How does an antibody grip a surface that is both oily and charged? Our target, an archaeal STAS domain-containing protein, offers helices and loops where leucine, isoleucine and tyrosine lie among acidic side chains. A binder must cover the hydrophobic groups without stranding charges away from water. All the structures and binding effects here are computed, not measured, and may be mistaken.

Here is the target: MYKLEFLGDNNFYLKVIGNFPPTVAETFKDEFLKKTEDLDSFSVIVDLSNADLVRLSSIDIILDLLKENNKKLTKSAYIIIHNPPLSEELKYVIEEAKSPKRKIVKSLKEAKKWIGIKDVIIHREDSE

And here is our first baseline, an antibody Fv: VH: QVQLQQSGPGLVKPSGTLSLTCAVSGASISRGYLWSWVRQSPGRGLEWIGGILNVRLTVYSPSLKSRVTMSVDQPKNQFSLHLTSVTAADTAVYYCARFGDDSAYWGQGTLVTVSS VL: DIQLTQSPSSLSVSVGDRVTITCRASQAIYDYLAWYQQKPGKAPKLLLYAASNLQSGVPSRFSGSGSGTDFTLTISSLQPEDFATYYCQHLDLRRFFGGGTKVEIK

A model of the two together, with the target as the first chain:
């Protein structure tokens, strides 16, 4: 499951909950591409604090999305707190993209600092 | 039916390069699978060497990453392993494999001996 | 890196015995674990994926359980064809294996 919130000023917040199966990954890809189709650039906070390991087929869909959107991306931050296997998985993905725009962080505060937003309230960070 | 057929020399000199190729039929090397190499020393366990996802993402075992490279030849629908600076410790049966979320297909295995 | 520790390293058992093999992950991996069977001179065969899902064509005497760090493969009544080495594998981008458990005839 995921939750996507527009934060204003071409900034987005994505929260991933659970294992992010390929059907959910396709739905997210379609929604995100539609919401960003008219934007020249955007930044994203990707909150993985409640995520499980992502399936291979979902990673494949995400890699295609990252490639399609790389020119429009200003910065992205990936929040991973206590999930070393997920952190290593994502590290490989970021290194393959060879992008200085993408950073793994350990808190929402660090994520906001990286993408350059202040005092923005994110309503969907609390997911139950 | 997905089939993985291995080829490559079974004898490599010390300090040389071990090179193997896996030809894939019944599926394209593209989506949703980790196209991997695994080895097994005589009388020992399985050791995952590395894999390729989406022809663009390559992941290696940390213990081997300084000596290993892997590549895909999409026109030939083949993927390859290169392991440099080999020693007797690299003598093993080498398997190519396709790992999915719920599936695994294996090549026939190739014994590679590192001997002068 | 995730380390998978299998126990025991070997078993001596008889046909008809209930066999239990364990795999412990060094960190929580949810249900992202597979079990393989390997006979001498053959490639490994996938038995279970996602800890407990039986692969098509695998006999129902095989079952798996666990989530988090502790996983179990059970053979309810060992058959002659079940003498083999069994491996657990992490279902991640990095497909690390456990050390194996050899099941031998008593």
């Amino acid at each position: 499951m995921y939750k996507l919130e527009f934060l204003g000023d071409n900034n987005f917040y994505l929260k991933v909950i659970g294992n992010f199966p390929p059907t959910v990954a396709e739905t997210f890809k379609d929604e995100f591409l539609k919401k960003t189709e008219d934007l020249d650039s955007f930044s994203v906070i990707v909150d993985l604090s409640n995520a499980d390991l992502v399936r291979l087929s979902s990673i494949d869909i995400i890699l295609d999305l990252l490639k399609e959107n790389n020119k429009k991306l200003t910065k992205s931050a990936y929040i991973i707190i206590h999930n070393p296997p997920l952190s290593e998985e994502l590290k490989y993905v970021i290194e393959e993209a060879k992008s200085p725009k993408r950073k793994i962080v350990k808190s929402l505060k660090e994520a906001k600092k990286w993408i350059g937003i202040k005092d923005v309230i994110i309503h969907r960070e609390d997911s139950e | 039916q997905v089939q993985l057929q291995q080829s490559g020399p079974g004898l490599v000199k010390p300090s040389g390069t071990l090179s193997l190729t896996c030809a894939v039929s019944g599926a394209s090397i593209s989506r949703g699978y980790l196209w991997s190499w695994v080895r097994q020393s005589p009388g020992r366990g399985l050791e995952w060497i590395g894999g390729i996802l989406n022809v663009r993402l390559t992941v290696y075992s940390p213990s081997l990453k300084s000596r290993v490279t892997m590549s895909v030849d999409q026109p030939k629908n083949q993927f390859s392993l290169h392991l440099t600076s080999v020693t007797a410790a690299d003598t093993a049966v080498y398997y190519c494999a396709r790992f999915g979320d719920d599936s695994a297909y294996w090549g026939q295995g190739t014994l590679v001996t590192v001997s002068s | 890196d995730i380390q998978l520790t299998q126990s025991p390293s070997s078993l001596s058992v008889s046909v008809g015995d209930r066999v239990t093999i364990t795999c412990r992950a060094s960190q929580a991996i949810y249900d992202y674990l597979a079990w393989y069977q390997q006979k001498p001179g053959k490639a490994p065969k996938l038995l279970l994926y996602a800890a407990s899902n039986l692969q098509s064509g695998v006999p129902s005497r095989f079952s798996g359980s666990g989530s988090g760090t502790d996983f179990t493969l059970t053979i309810s009544s060992l058959q002659p064809e079940d003498f083999a080495t069994y491996y657990c594998q992490h279902l991640d981008l990095r497909r690390f294996f456990g050390g194996g458990t050899k099941v031998e005839i008593k």

Numbering runs sequentially along each chain. Antibody residues are marked heavy or light; all others belong to the target.

## Trial 1: light 90 and 93

We begin with light H90Y and light L93R, both in CDR-L3. The histidine only grazes L53 and P85, while the leucine rests against L56, I59 and E89. What is modeled here appears to impair binding severely. No reliable bound arrangement emerges. Arginine may suit that partly oily patch poorly, though the bulkier tyrosine could also be responsible.

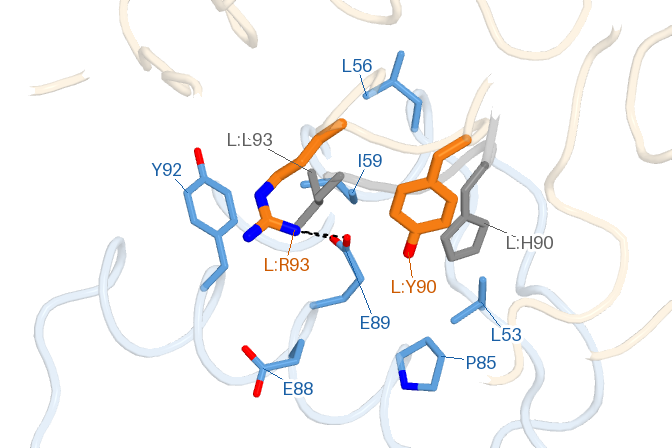
Light L93R and H90Y near target L53, L56, I59, P85 and E89, with old side chains gray, new ones orange and target residues blue. In every panel, a dashed line is a polar contact in that particular model; the discussion ignores those that don't recur across predictions.

## Trial 2: heavy 30 and 57

Next come heavy S30T and heavy L57E. The serine has no lasting target contact; the leucine, in CDR-H2, lies against L63, Y92 and E96. In this binder, the pair sharply reduces predicted binding. The antibody finds no convincing placement. I suspect the glutamate, which puts negative charge beside hydrophobic groups and the acidic E96.

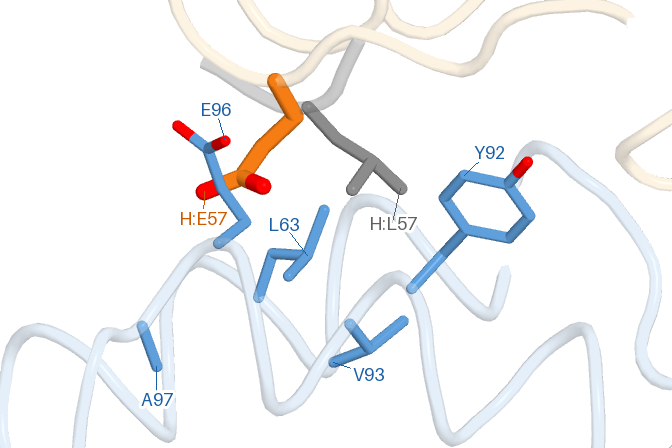
Heavy L57E, laid onto the baseline pose, near target L63, Y92 and E96.

## Trial 3: heavy 31

Heavy R31K changes a CDR-H1 arginine that just brushes D60. The mutation appears inconsequential for predicted binding. Lysine meets D60 and forms a salt bridge with D64, but an exposed ion pair may barely repay the water it displaces. We keep the baseline.

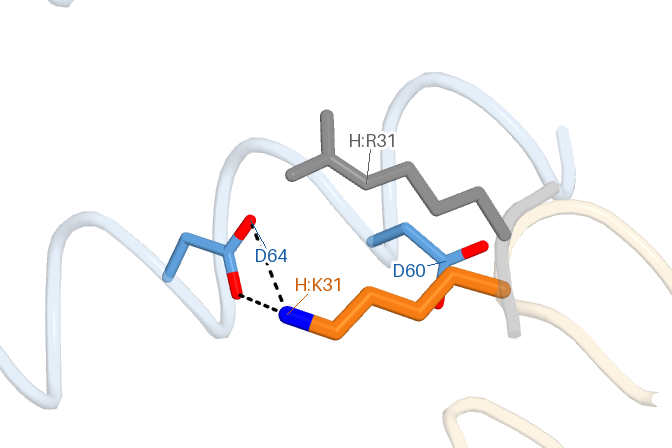
Heavy R31K beside target D60 and D64.

## Trial 4: heavy 57 and light 30

Now take heavy L57F with light Y30F. The leucine touches L63, Y92 and E96, and the CDR-L1 tyrosine touches D52. As modeled, these mutations leave binding essentially unaffected. Heavy F57 adds V93 to its neighbors and light F30 adds L53, but heavy R56 loses its salt bridge to D64. Gains and losses may cancel, and the baseline stands.

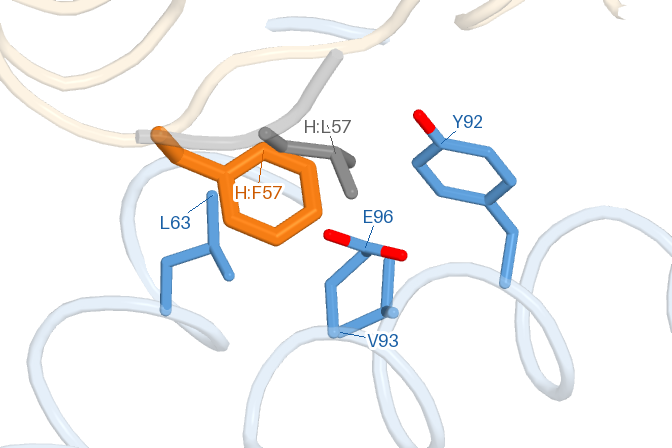
Heavy L57F among target L63, Y92, V93 and E96.

## Trial 5: heavy 53

Heavy L53M replaces a CDR-H2 leucine that sits against I59. In this binder, it does not appreciably alter predicted binding. Methionine reaches L56, I59 and D60, so another flexible hydrophobic side chain seems acceptable. Its wider reach earns nothing, and leucine stays.

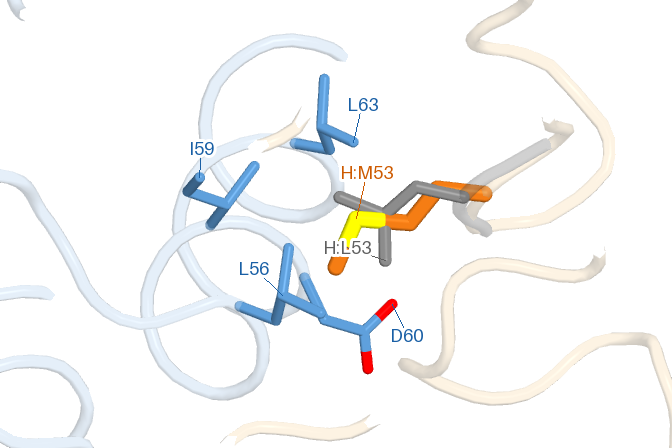
Heavy L53M near target L56, I59, D60 and L63.

## Trial 6: light 92

Light D92S changes a CDR-L3 aspartate lying close to the acidic E89. The mutation appears beneficial to predicted binding. Serine hardly contacts E89, so the likely gain is relief from charge repulsion. Elsewhere, heavy L53 reaches L56, and heavy R56 gains a salt bridge to D60. This becomes the baseline.

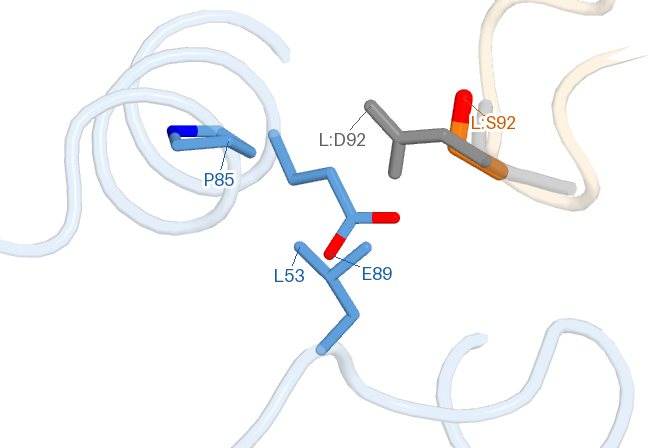
Light D92S near target L53, P85 and E89.

## Trial 7: heavy 57 and 60

Consider heavy L57P with heavy Y60F. The leucine covers L63, Y92 and E96, while the tyrosine skims Y92. The modeled combination appears to impair binding. Neither new residue holds steady contact, and heavy R56 loses its salt bridges to D60 and D64. Proline probably gives up leucine's packing and may reshape the loop, though its effect is not isolated. We keep neither mutation.

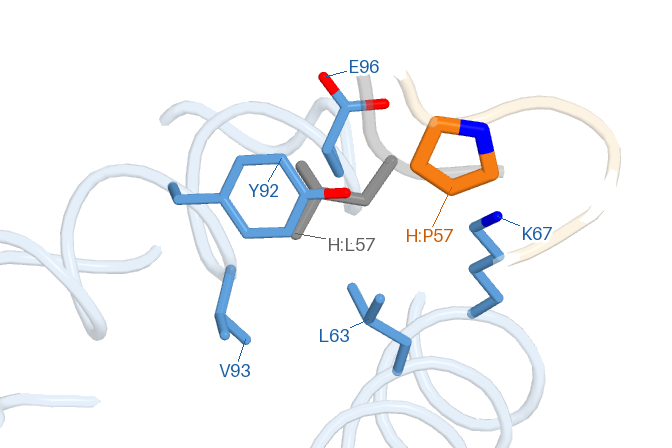
Heavy L57P near target L63, K67, Y92 and E96.

## Trial 8: heavy 57 and light 93

Here we pair heavy L57D with light L93F. The heavy leucine contacts L63, Y92 and E96; the light one contacts E89 and Y92, with a backbone hydrogen bond to E89. In this binder, the pair greatly reduces predicted binding. No dependable complex is found. An acid again faces hydrophobic groups and E96, and phenylalanine may crowd its own site as well.

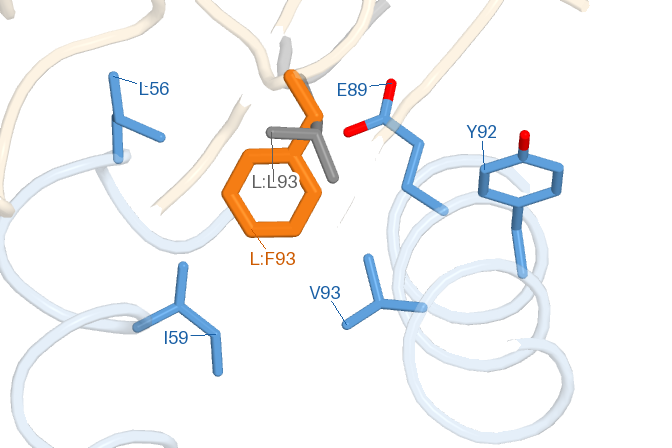
Light L93F near target L56, I59, E89 and Y92.

## Trial 9: heavy 54 and 59

Heavy N54R and heavy V59A both lie in CDR-H2. The asparagine hydrogen-bonds to D60, and the valine leans on Y92. Together they appear highly detrimental to predicted binding. Yet arginine forms salt bridges with D60 and D64, and alanine still touches Y92. Heavy R56 loses its bridge to D60 and sits near the positive K67, so the arginines may compete. A smaller side chain against Y92 could also cost something.

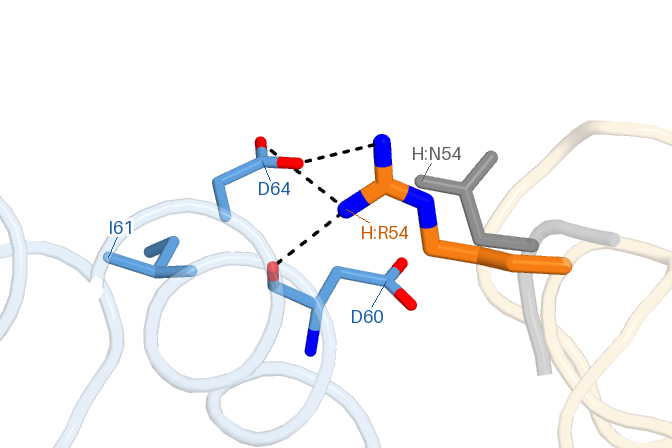
Heavy N54R beside target D60, I61 and D64.

## Trial 10: heavy 56 and 59

Now we try heavy R56F and heavy V59F. The arginine pairs with D60 and D64 and hydrogen-bonds to the D60 backbone; the valine meets Y92. What is modeled appears to impair binding heavily. Heavy F56 merely grazes K67, while heavy F59 stays against Y92. Heavy L53 loses I59 and light I2 loses P85, suggesting that the added rings disturb the wider fit.

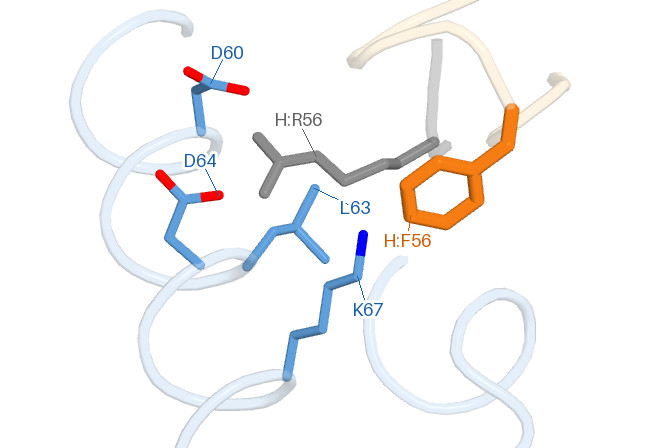
Heavy R56F near target D60, L63, D64 and K67.

## Trial 11: heavy 53 and light 30

Next are heavy L53H and light Y30N. The leucine contacts L56 and I59; the tyrosine lies along D52 and L53 and hydrogen-bonds to N83. In this binder, predicted binding drops steeply. Histidine keeps the leucine's neighbors, reaches D60 and hydrogen-bonds to the L56 backbone, but asparagine scarcely reaches the target loop. Either the lost aromatic cover or a polar ring on an oily patch could explain the drop.

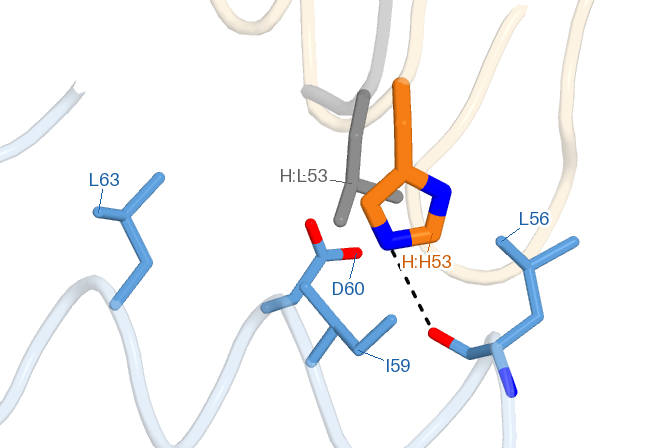
Heavy L53H among target L56, I59, D60 and L63.

## Trial 12: heavy 59 and light 32

Take heavy V59L with light Y32D. The valine touches Y92, and the CDR-L1 tyrosine rests on L53 and hydrogen-bonds to its backbone. The pair appears very detrimental to predicted binding. The complex has no trustworthy arrangement. Aspartate removes a ring and brings charge near the acidic D52, a plausible cause, although the larger leucine may contribute.

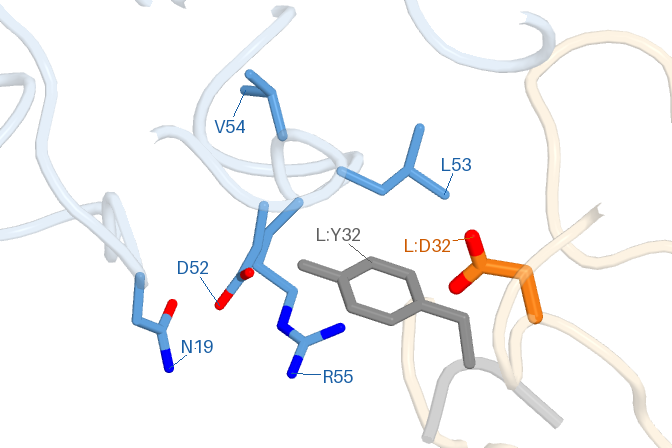
Light Y32D near target D52, L53, V54 and R55.

## Trial 13: heavy 56 and light 32

Now consider heavy R56K and light Y32F. The arginine bridges to D60 and D64, while the tyrosine contacts L53 and its backbone. The modeled combination appears to enhance binding. Phenylalanine gives up the hydrogen bond but spreads across L53, V54 and R55. Lysine abandons the salt bridges and only brushes E96, while heavy N54 gains hydrogen bonds to D64 and the D60 backbone. Broader packing and a better-seated asparagine may outweigh the losses, but we cannot credit either mutation alone. Both join the baseline.

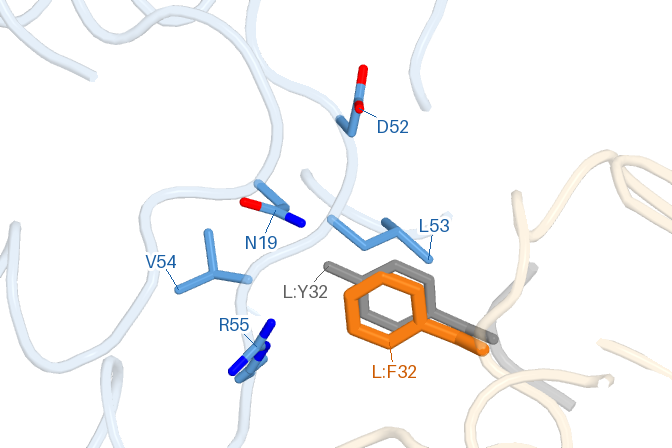
Light Y32F near target D52, L53, V54 and R55.

## Trial 14: heavy 53 and 99

Here we make heavy L53D and heavy F99L. The leucine now nestles among L56, I59, D60 and L63; the CDR-H3 phenylalanine grazes L56. In this binder, the pair strongly reduces predicted binding. No credible bound structure results. Burying aspartate among hydrophobic groups and beside D60 is the likelier problem, though the lost ring might have supported its loop.

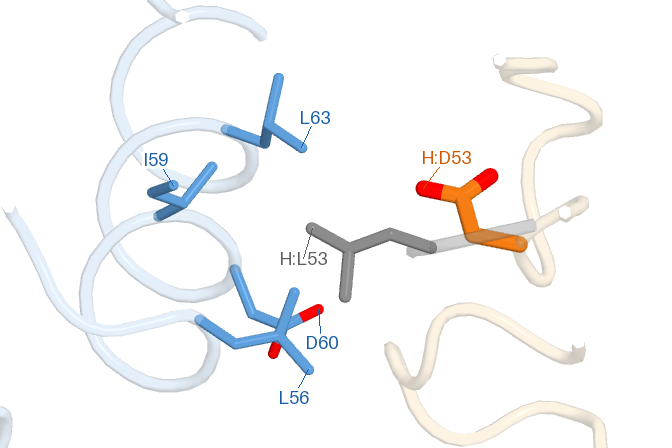
Heavy L53D, laid onto the baseline pose, near target L56, I59, D60 and L63.

## What this target wants

The best design carries light D92S, light Y32F and heavy R56K: VH: QVQLQQSGPGLVKPSGTLSLTCAVSGASISRGYLWSWVRQSPGRGLEWIGGILNVKLTVYSPSLKSRVTMSVDQPKNQFSLHLTSVTAADTAVYYCARFGDDSAYWGQGTLVTVSS VL: DIQLTQSPSSLSVSVGDRVTITCRASQAIYDFLAWYQQKPGKAPKLLLYAASNLQSGVPSRFSGSGSGTDFTLTISSLQPEDFATYYCQHLSLRRFFGGGTKVEIK

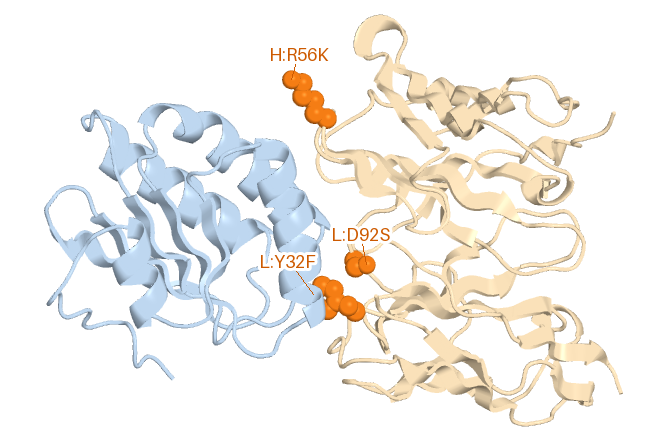
The final complex, with the target pale blue, the binder pale orange and side chains that differ from the start as orange spheres.

Its predicted binding is far better than at the start, with moderate confidence in the interface.

The predictions favor hydrophobic side chains at heavy 53 and 57, covering L56, I59 and L63; methionine and phenylalanine, respectively, seem tolerated. They favor aromatic rings at light 30 and 32 along the loop around L53. They also favor keeping heavy V59 against Y92 and light L93 against I59 and E89, although those positions change only alongside other mutations.

Around this core, polar partners complete the model. Heavy N54 hydrogen-bonds to D60 and D64, heavy R31 pairs with D64, light R94 pairs with E88, and heavy D101 hydrogen-bonds to S57 and the L56 backbone. A small neutral residue suits light 92, beside E89.

The predictions argue against acids facing the target's acids or hydrophobic patches, and against proline at heavy 57. Nor do they reward salt bridges for their own sake: close hydrophobic fit and the absence of repulsion appear to matter more.